Reading a helical lectin-protein surface: what each change does to a two-helix minibinder

The residue to look at first on this target is a lone tyrosine in the middle of the binding site. It is aromatic but carries a polar hydroxyl, and it has positively charged neighbors on a mostly greasy helical surface. The target is a C-type lectin domain-containing protein from Percomorphaceae, a large group of fishes, and the sequence may be only one domain of it. Nothing here comes from a lab: the structures are computed, and each effect is called from how a structure prediction model rates the interface.

Target: MNLTAPLLLLFLTACRASGEPPGQCNGLQDRLNALTQYKKQLENRNTELTNMIKDLEEERDRLRTNLETELSGRVYCEQCPAGWWEINSRCYFLSTEQKTWEDSRKYCKSKGADLVVISSEQEQRALYRLDGDADLLFWIGLYDTTETTGWKWVDGSALTKPFWQSGQPDGGGPNNVEDCVEMYHKNPVLASWNDAPCGAKRRWLCEKDGNILA

Starting binder, 73 residues: SALEAIQIALKQFIEILKEQLEENRERRRRRRRRRDDDDDDRDRRDKEEEKEAKAFLKEAQDVLEEVPALQAQ

In silico complex, binder last:
Amino acid sequence: MNLTAPLLLLFLTACRASGEPPGQCNGLQDRLNALTQYKKQLENRNTELTNMIKDLEEERDRLRTNLETELSGRVYCEQCPAGWWEINSRCYFLSTEQKTWEDSRKYCKSKGADLVVISSEQEQRALYRLDGDADLLFWIGLYDTTETTGWKWVDGSALTKPFWQSGQPDGGGPNNVEDCVEMYHKNPVLASWNDAPCGAKRRWLCEKDGNILA
Amino acid sequence: SALEAIQIALKQFIEILKEQLEENRERRRRRRRRRDDDDDDRDRRDKEEEKEAKAFLKEAQDVLEEVPALQAQ
Repeated sequence: MNLTAPLLLLFLTACRASGEPPGQCNGLQDRLNALTQYKKQLENRNTELTNMIKDLEEERDRLRTNLETELSGRVYCEQCPAGWWEINSRCYFLSTEQKTWEDSRKYCKSKGADLVVISSEQEQRALYRLDGDADLLFWIGLYDTTETTGWKWVDGSALTKPFWQSGQPDGGGPNNVEDCVEMYHKNPVLASWNDAPCGAKRRWLCEKDGNILA
Repeated sequence: SALEAIQIALKQFIEILKEQLEENRERRRRRRRRRDDDDDDRDRRDKEEEKEAKAFLKEAQDVLEEVPALQAQ
């Protein structure tokens, strides 16, 4: 038996027959009606979610089939750890936690990797929205040292093709101590970098080599 | 009777609300283990869902207590 409009009409009749003042019965009827409307709202949301799950499962199955078809002519060994993305024979880890730039780099190093180095427009586009529609703000492997005249990647190379947000780098806001670089996916894909204090906590992106057997 | 049918329907809805709150609590617990600041919108939605479900759970429980009193009269 479910809360329904017909049941609420029977409630009102039974409540009045019990000898209660009409105001009390009407008050309870209004409260029951509100509960019934909320229940209907939940059922509608559940139906919407069930339909979305079905659509996503079909899309996942389509993508899996396409991937299996594309890989059927090759032999691959497993090159990336569980939870890492494989892109162009390299492995990438996007954290769910936040750390300072230095602690993020230590994490990557502990996994045999380092913070990501972006050396091409193709690589920038591939990494820009790695996990889809998520609101991403993450450390990359670019920093400025007081011992040099410019920005350096963690692999020691100099910055040659930047993707700065308009007006960046700006020296890190009020304290002028920003010297690490973050990527923010709400900015345009080729203008998404900002300098920020290295002590700020952000998600981070690790990168390491993968292997492919032909 | 209609009053008994309402009691049964309210008890069933109360269990549905309790299950919804438990699922909400488990989703938030899982996110805290993996937490970063980028999940703030999902947390905000879950907190508002929790507040709403708690309010209607209390209302359903309160109304359920009043229905047996009507029968006793």

The tyrosine is Y38 of the target. Around it sit target leucines (L7, L10, L28, L32, L35, L42), F11, and the basic residues R31, K39 and R45, with M1, N2 and L3 at the edge. The binder lays two helices and a C-terminal tail across this patch. In the starting design, binder F13 and F56 both touch Y38, E52 pairs with R45, and E59 and E66 both pair with R31.

The first mutant is F13L + E59Y. Put simply, it is predicted to make this binder stick to the target far less tightly. F13, on helix 1, touches Y38, K39 and L42, while E59, on helix 2, forms a salt bridge with R31 and rests against L35. The model no longer settles on a placement for the mutant, so there are no new contacts to read. A plausible reason is that tyrosine has no negative charge to offer R31, but the two changes are not separated. The starting design stays the running best.

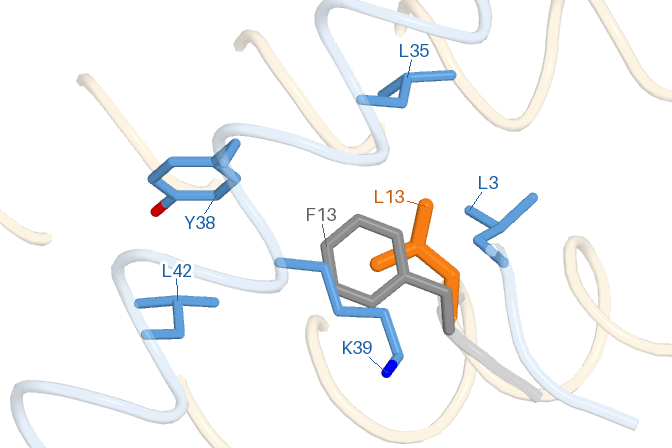
Close-up of F13L, with the mutant laid onto the earlier design's pose: old side chain gray, new one orange, and target residues L3, L35, Y38, K39 and L42 blue. Throughout, dashed lines are the polar contacts of just the one model drawn; a bond that most other predictions lack is treated as absent in the text.

Next comes A5I + E59D. It likely disfavors complex formation, and by a large margin in the prediction. A5 is a small helix 1 residue against target M1, and E59 again holds R31 and L35. The mutant has no dependable modelled pose. Aspartate keeps the charge but is shorter than glutamate, so it may reach R31 less well; the bulkier I5 could also contribute. The running best is unchanged.

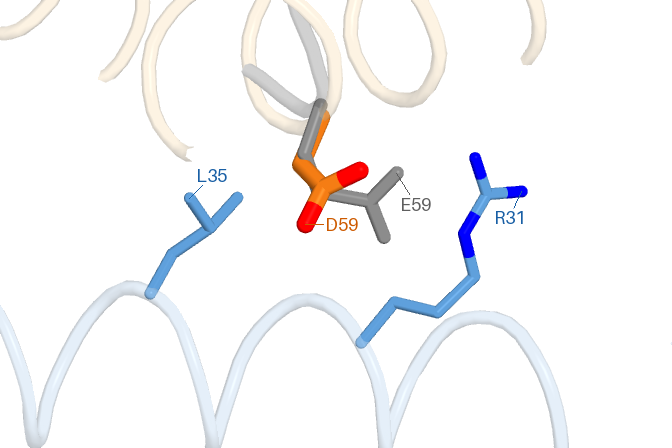
Close-up of E59D, with the mutant laid onto the earlier design's pose, and target residues R31 and L35.

The next mutant is A9F + E66Q. Predicted standing against the running best: it outperforms it. On helix 1, A9 touches only N2 and L3, while F9 reaches M1, N2, L3, L35, T36 and K39. On helix 2, E66 gives up its salt bridge with R31, and Q66 makes only loose contact with Q24, L28 and R31. The likely benefit is the large aromatic side chain covering more nonpolar surface, though the pair is only tested together. Both changes carry forward.

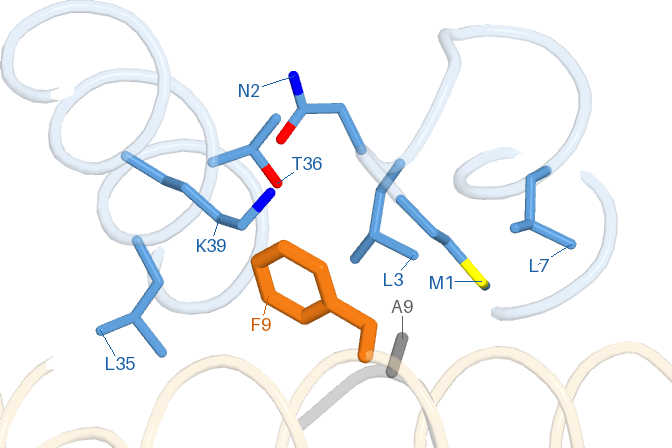
Close-up of A9F with target residues M1, N2, L3, L7, L35, T36 and K39.

Then A2P + F9V. Scoring this mutant suggests much poorer predicted binding to the target. A2, near the start of helix 1, touches L10, and F9 has the broad set of contacts just described. With both changed, the model finds no pose it trusts. Valine is nonpolar like phenylalanine but much smaller, so it probably cannot cover the same surface. A proline at position 2 is a second suspect at this point. Neither change is kept.

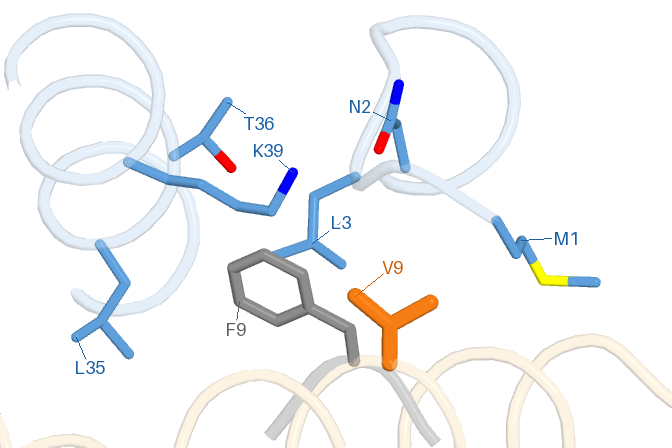
Close-up of F9V with target residues M1, N2, L3, L35, T36 and K39.

F13L returns, now as F13L + L70M. Put simply, this mutant is predicted to make the binder stick to the target more tightly. L13 keeps L35 and K39 but lets go of Y38 and L42. In the tail, M70 keeps F11 and C15 and trades E20 for L28. Elsewhere, E52 gains a hydrogen bond to Y38, and Q73 loses its hydrogen bond to E20. These gains and losses roughly offset, so the contacts don't clearly explain the improvement. Both changes join the running best, which now has F9, L13, Q66 and M70.

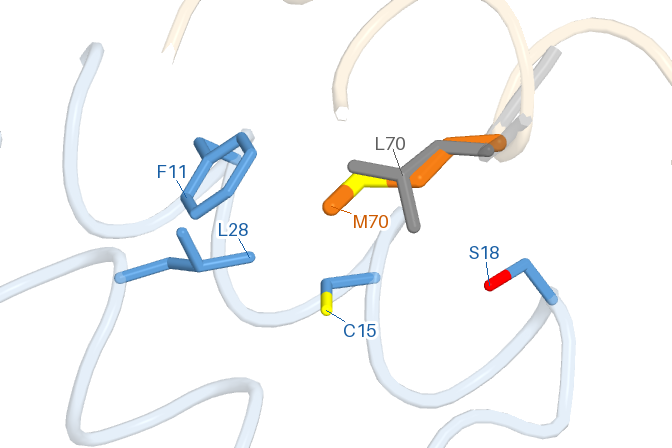
Close-up of L70M, with the old binder laid onto the new pose, and target residues F11, C15, S18 and L28.

The next mutant is I8Q + F56Q. It likely leaves complex formation unaffected, as far as the prediction goes. I8 touches M1 from helix 1, and Q8 does the same. F56 sits on Y38 from helix 2, and Q56 still touches it, although the E52 hydrogen bond to Y38 disappears. Both new side chains keep their neighbors, which may be why two greasy-to-polar swaps cost nothing visible here. With no gain, the running best stays as it is.

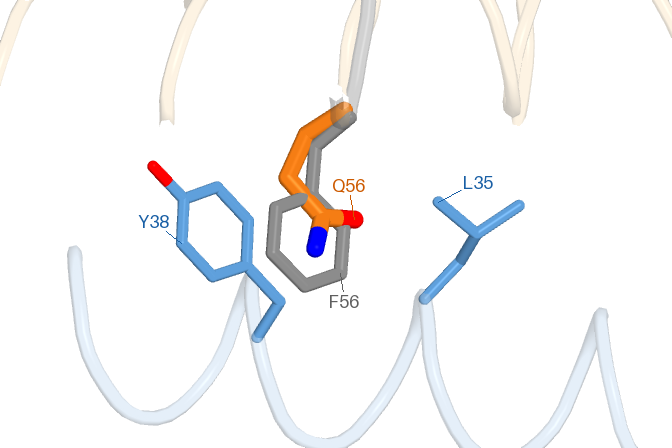
Close-up of F56Q, with the old binder laid onto the new pose, and target residues L35 and Y38.

Now F9V + E52R. Predicted standing against the running best: it underperforms it, by a lot. F9 again has the wide contact set from M1 to K39. E52, on helix 2, touches Y38, hydrogen-bonds to it and pairs with R45. The mutant has no reliable pose. Arginine at position 52 would put positive charge near positive R45, and V9 again loses bulk, so either change could hurt. Both are dropped.

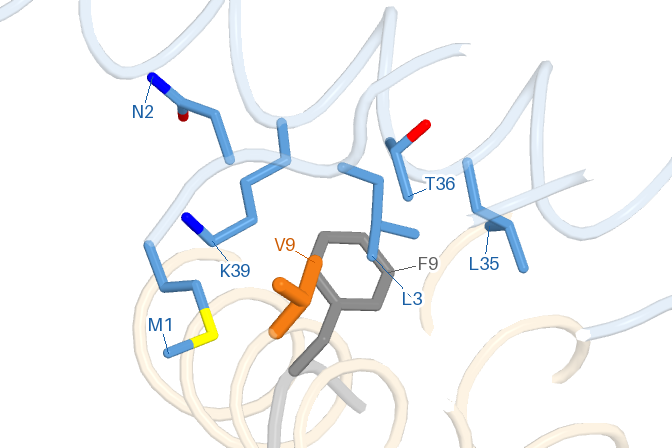
Close-up of F9V with target residues M1, N2, L3, L35, T36 and K39.

Next is E59L + D62F. Scoring it suggests much poorer predicted binding to the target. E59 holds R31 and L35, and D62, one turn along helix 2, comes only loosely near R31. Both changes swap an acid for a greasy side chain, and the modelled complex is no longer dependable. Leucine could still suit L35 but cannot pair with R31, so lost charge is the simplest inference. How much D62F adds is unknown. The running best holds.

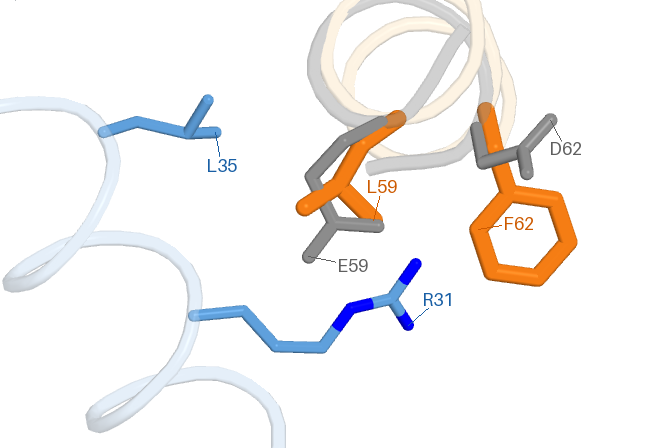
Close-up of E59L and D62F, with the mutant laid onto the earlier design's pose, and target residues R31 and L35.

Then L13Q + D62N. Put simply, this mutant is predicted to make the binder stick to the target far less tightly. L13 sits against L35 and the side of K39, and D62 is again only loosely near R31. The model gives no pose worth reading contacts from. Glutamine is polar where leucine meets a leucine, which may be the problem, while D62N also removes a negative charge near R31. The pair leaves that open, and neither change is kept.

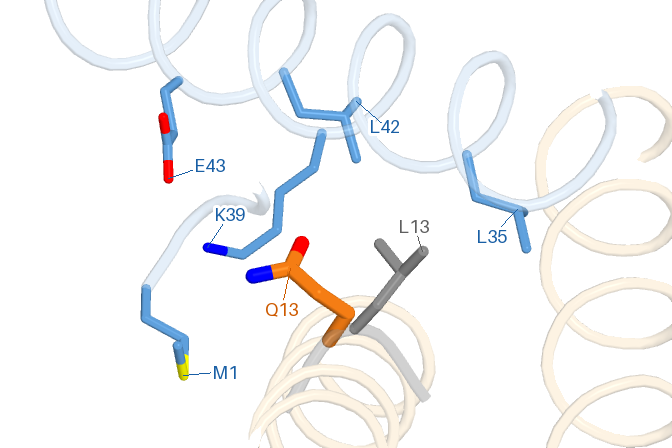
Close-up of L13Q, with the mutant laid onto the earlier design's pose, and target residues M1, L35, K39, L42 and E43.

I16E + E59P follows. It likely disfavors complex formation, again with a large predicted drop. I16, on helix 1, only grazes K39 and L42. E59 is the partner of R31 in the middle of helix 2. No confident placement survives. Proline generally disrupts the middle of a helix and also lacks the charge for R31, so E59P is an easy suspect, but I16E changes at the same time. The running best is unchanged.

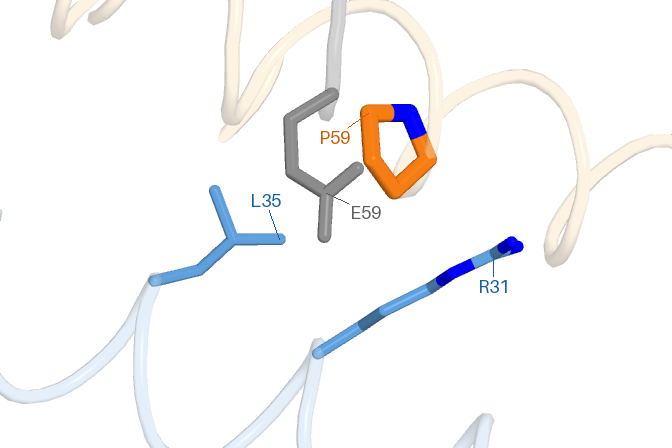
Close-up of E59P with target residues R31 and L35.

The next mutant is A2P + R34D. Predicted standing against the running best: it matches it. P2 touches L10 just as A2 does, and position 34, in the loop joining the helices, has no steady target contact before or after. Proline is usually easier to accommodate near a helix's start than in its middle, which fits this result. It also shifts suspicion for the earlier A2P + F9V failure toward F9V. Neither change is carried forward.

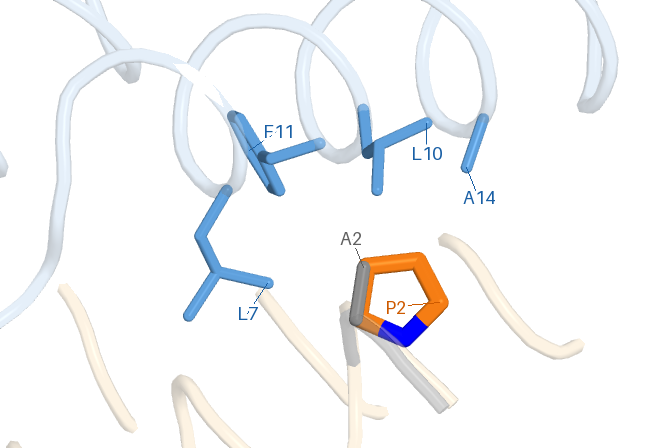
Close-up of A2P with target residues L7, L10, F11 and A14.

L13V + E59Y is next. Scoring it suggests much poorer predicted binding to the target. L13 rests on L35 and K39, and E59 pairs with R31. As before with E59Y, the model loses the complex. Valine is smaller than leucine and may fill the spot less well, but E59Y has now failed with two different partners, and its missing charge remains the more consistent explanation. The running best stays.

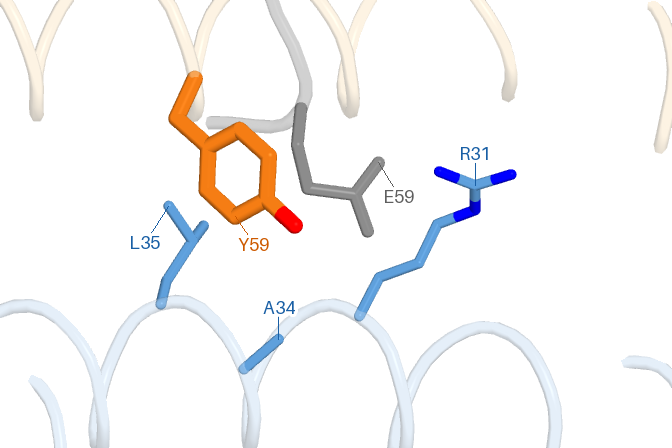
Close-up of E59Y with target residues R31, A34 and L35.

Then L17F + R32K. Put simply, this mutant is predicted to make the binder stick to the target far less tightly. The contacts suggest otherwise: L17 only brushes Y38 and L42, while F17 sits firmly against L35, Y38 and L42. Position 32 has no steady target contact either way. The E52 hydrogen bond to Y38 goes, but it also goes in I8Q + F56Q at no predicted cost. So the contacts don't explain this drop. Both changes are dropped.

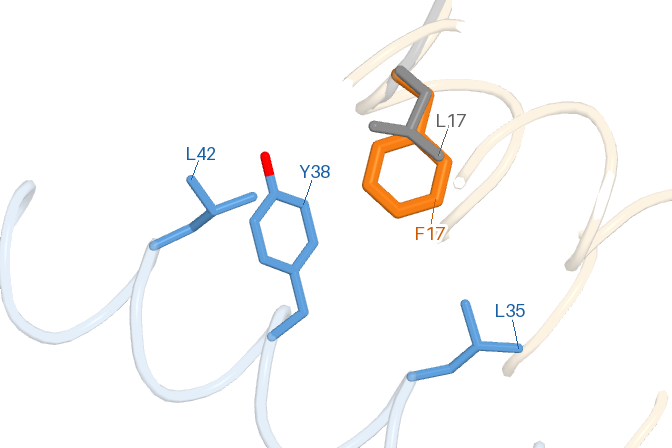
Close-up of L17F, with the old binder laid onto the new pose, and target residues L35, Y38 and L42.

The next mutant is I6A + Q12E. It likely favors complex formation, with a plain predicted gain. A6 keeps F11 and L32 and gives up L3. The side chain at position 12 hydrogen-bonds to the backbone of M1 before and after, and E12 adds a salt bridge with K39. Nearby, A2 and V67 pick up F11 and F9 picks up L32, while M70 loses F11 and C15. The new opposite-charge pair is a reasonable source of the gain, though I6A may share in it. Both changes carry forward.

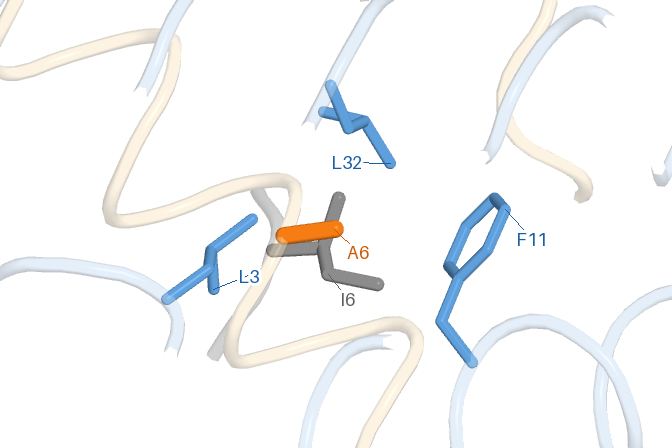
Close-up of I6A with target residues L3, F11 and L32.

R34D + F56Q comes next. Predicted standing against the running best: it underperforms it, by a lot. R34 touches nothing on the target, and F56 sits on Y38. This time the model has no trusted pose. Each change is harmless in an earlier pairing, so the result is puzzling. Losing an aromatic side chain beside Y38 may matter more in the updated design, but the contacts don't settle it. The running best stays.

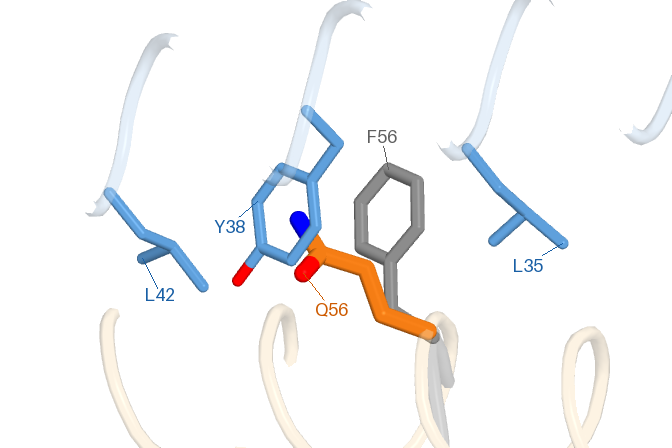
Close-up of F56Q, with the mutant laid onto the earlier design's pose, and target residues L35, Y38 and L42.

Now I8Q + A69R. Scoring it suggests unchanged predicted binding to the target. Q8 touches M1 as I8 does, and position 69, in the tail, makes no steady contact with either side chain. A spot with one edge contact probably has little to lose from a change in polarity. Neither change is kept.

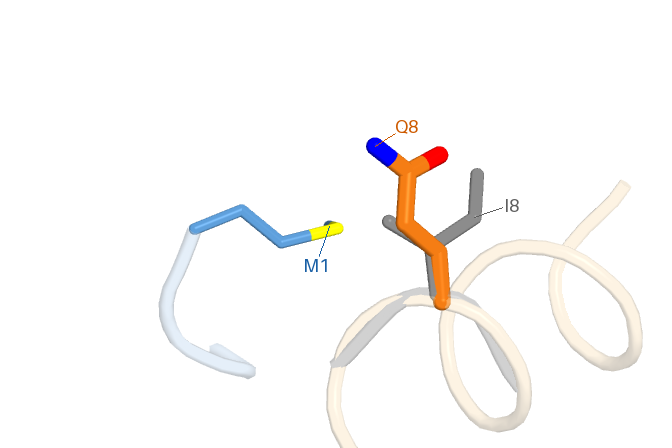
Close-up of I8Q with target residue M1.

The best design overall is therefore the I6A + Q12E mutant, which also carries A9F, E66Q, F13L and L70M. It is predicted to be far better than the starting binder, with a confident modelled interface.

Final binder: SALEAAQIFLKELIEILKEQLEENRERRRRRRRRRDDDDDDRDRRDKEEEKEAKAFLKEAQDVLEQVPAMQAQ

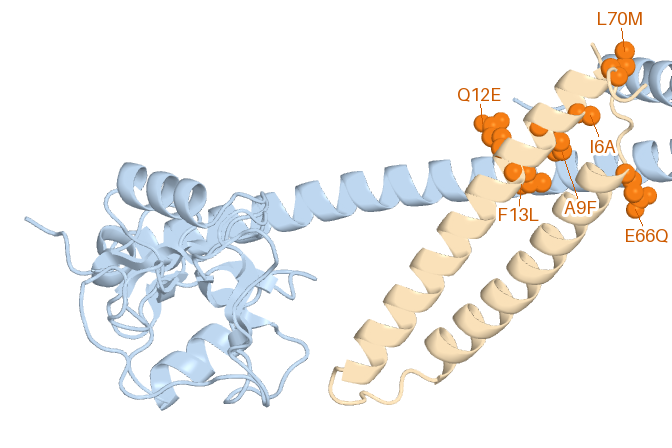
The whole final complex, target pale blue and binder pale orange, with the side chains that differ from the start shown as orange spheres.

So what does this target want from a binder? The predictions favor a large aromatic at position 9, against M1, L3, L35 and the side of K39: F arrives in an improved pair, and V fails in both pairings tried. They favor glutamate at 59, facing R31 and L35. Y, D, L and P all fail there, so both charge and length seem to count, although every one of those mutants carries a second change.

Position 13 looks best as a leucine against L35 and K39; Q and V both sit in failing pairs. An acid at 12 suits K39, and an acid at 52 suits Y38 and R45, though the only test of 52 also includes F9V. Alanine is enough at 6, next to F11 and L32, at least alongside E12. The salt bridge at 66 appears dispensable in the company of F9.

Positions 2 and 8 look tolerant, since P2 and Q8 each appear in mutants that hold level. Position 56 is less clear: Q is neutral once and part of a large drop once, so keeping F on Y38 is the cautious choice. What to avoid is shrinking position 9, taking the glutamate away from R31, or trusting added contact by itself, because F17 gains contacts in a mutant that is still predicted to do much worse.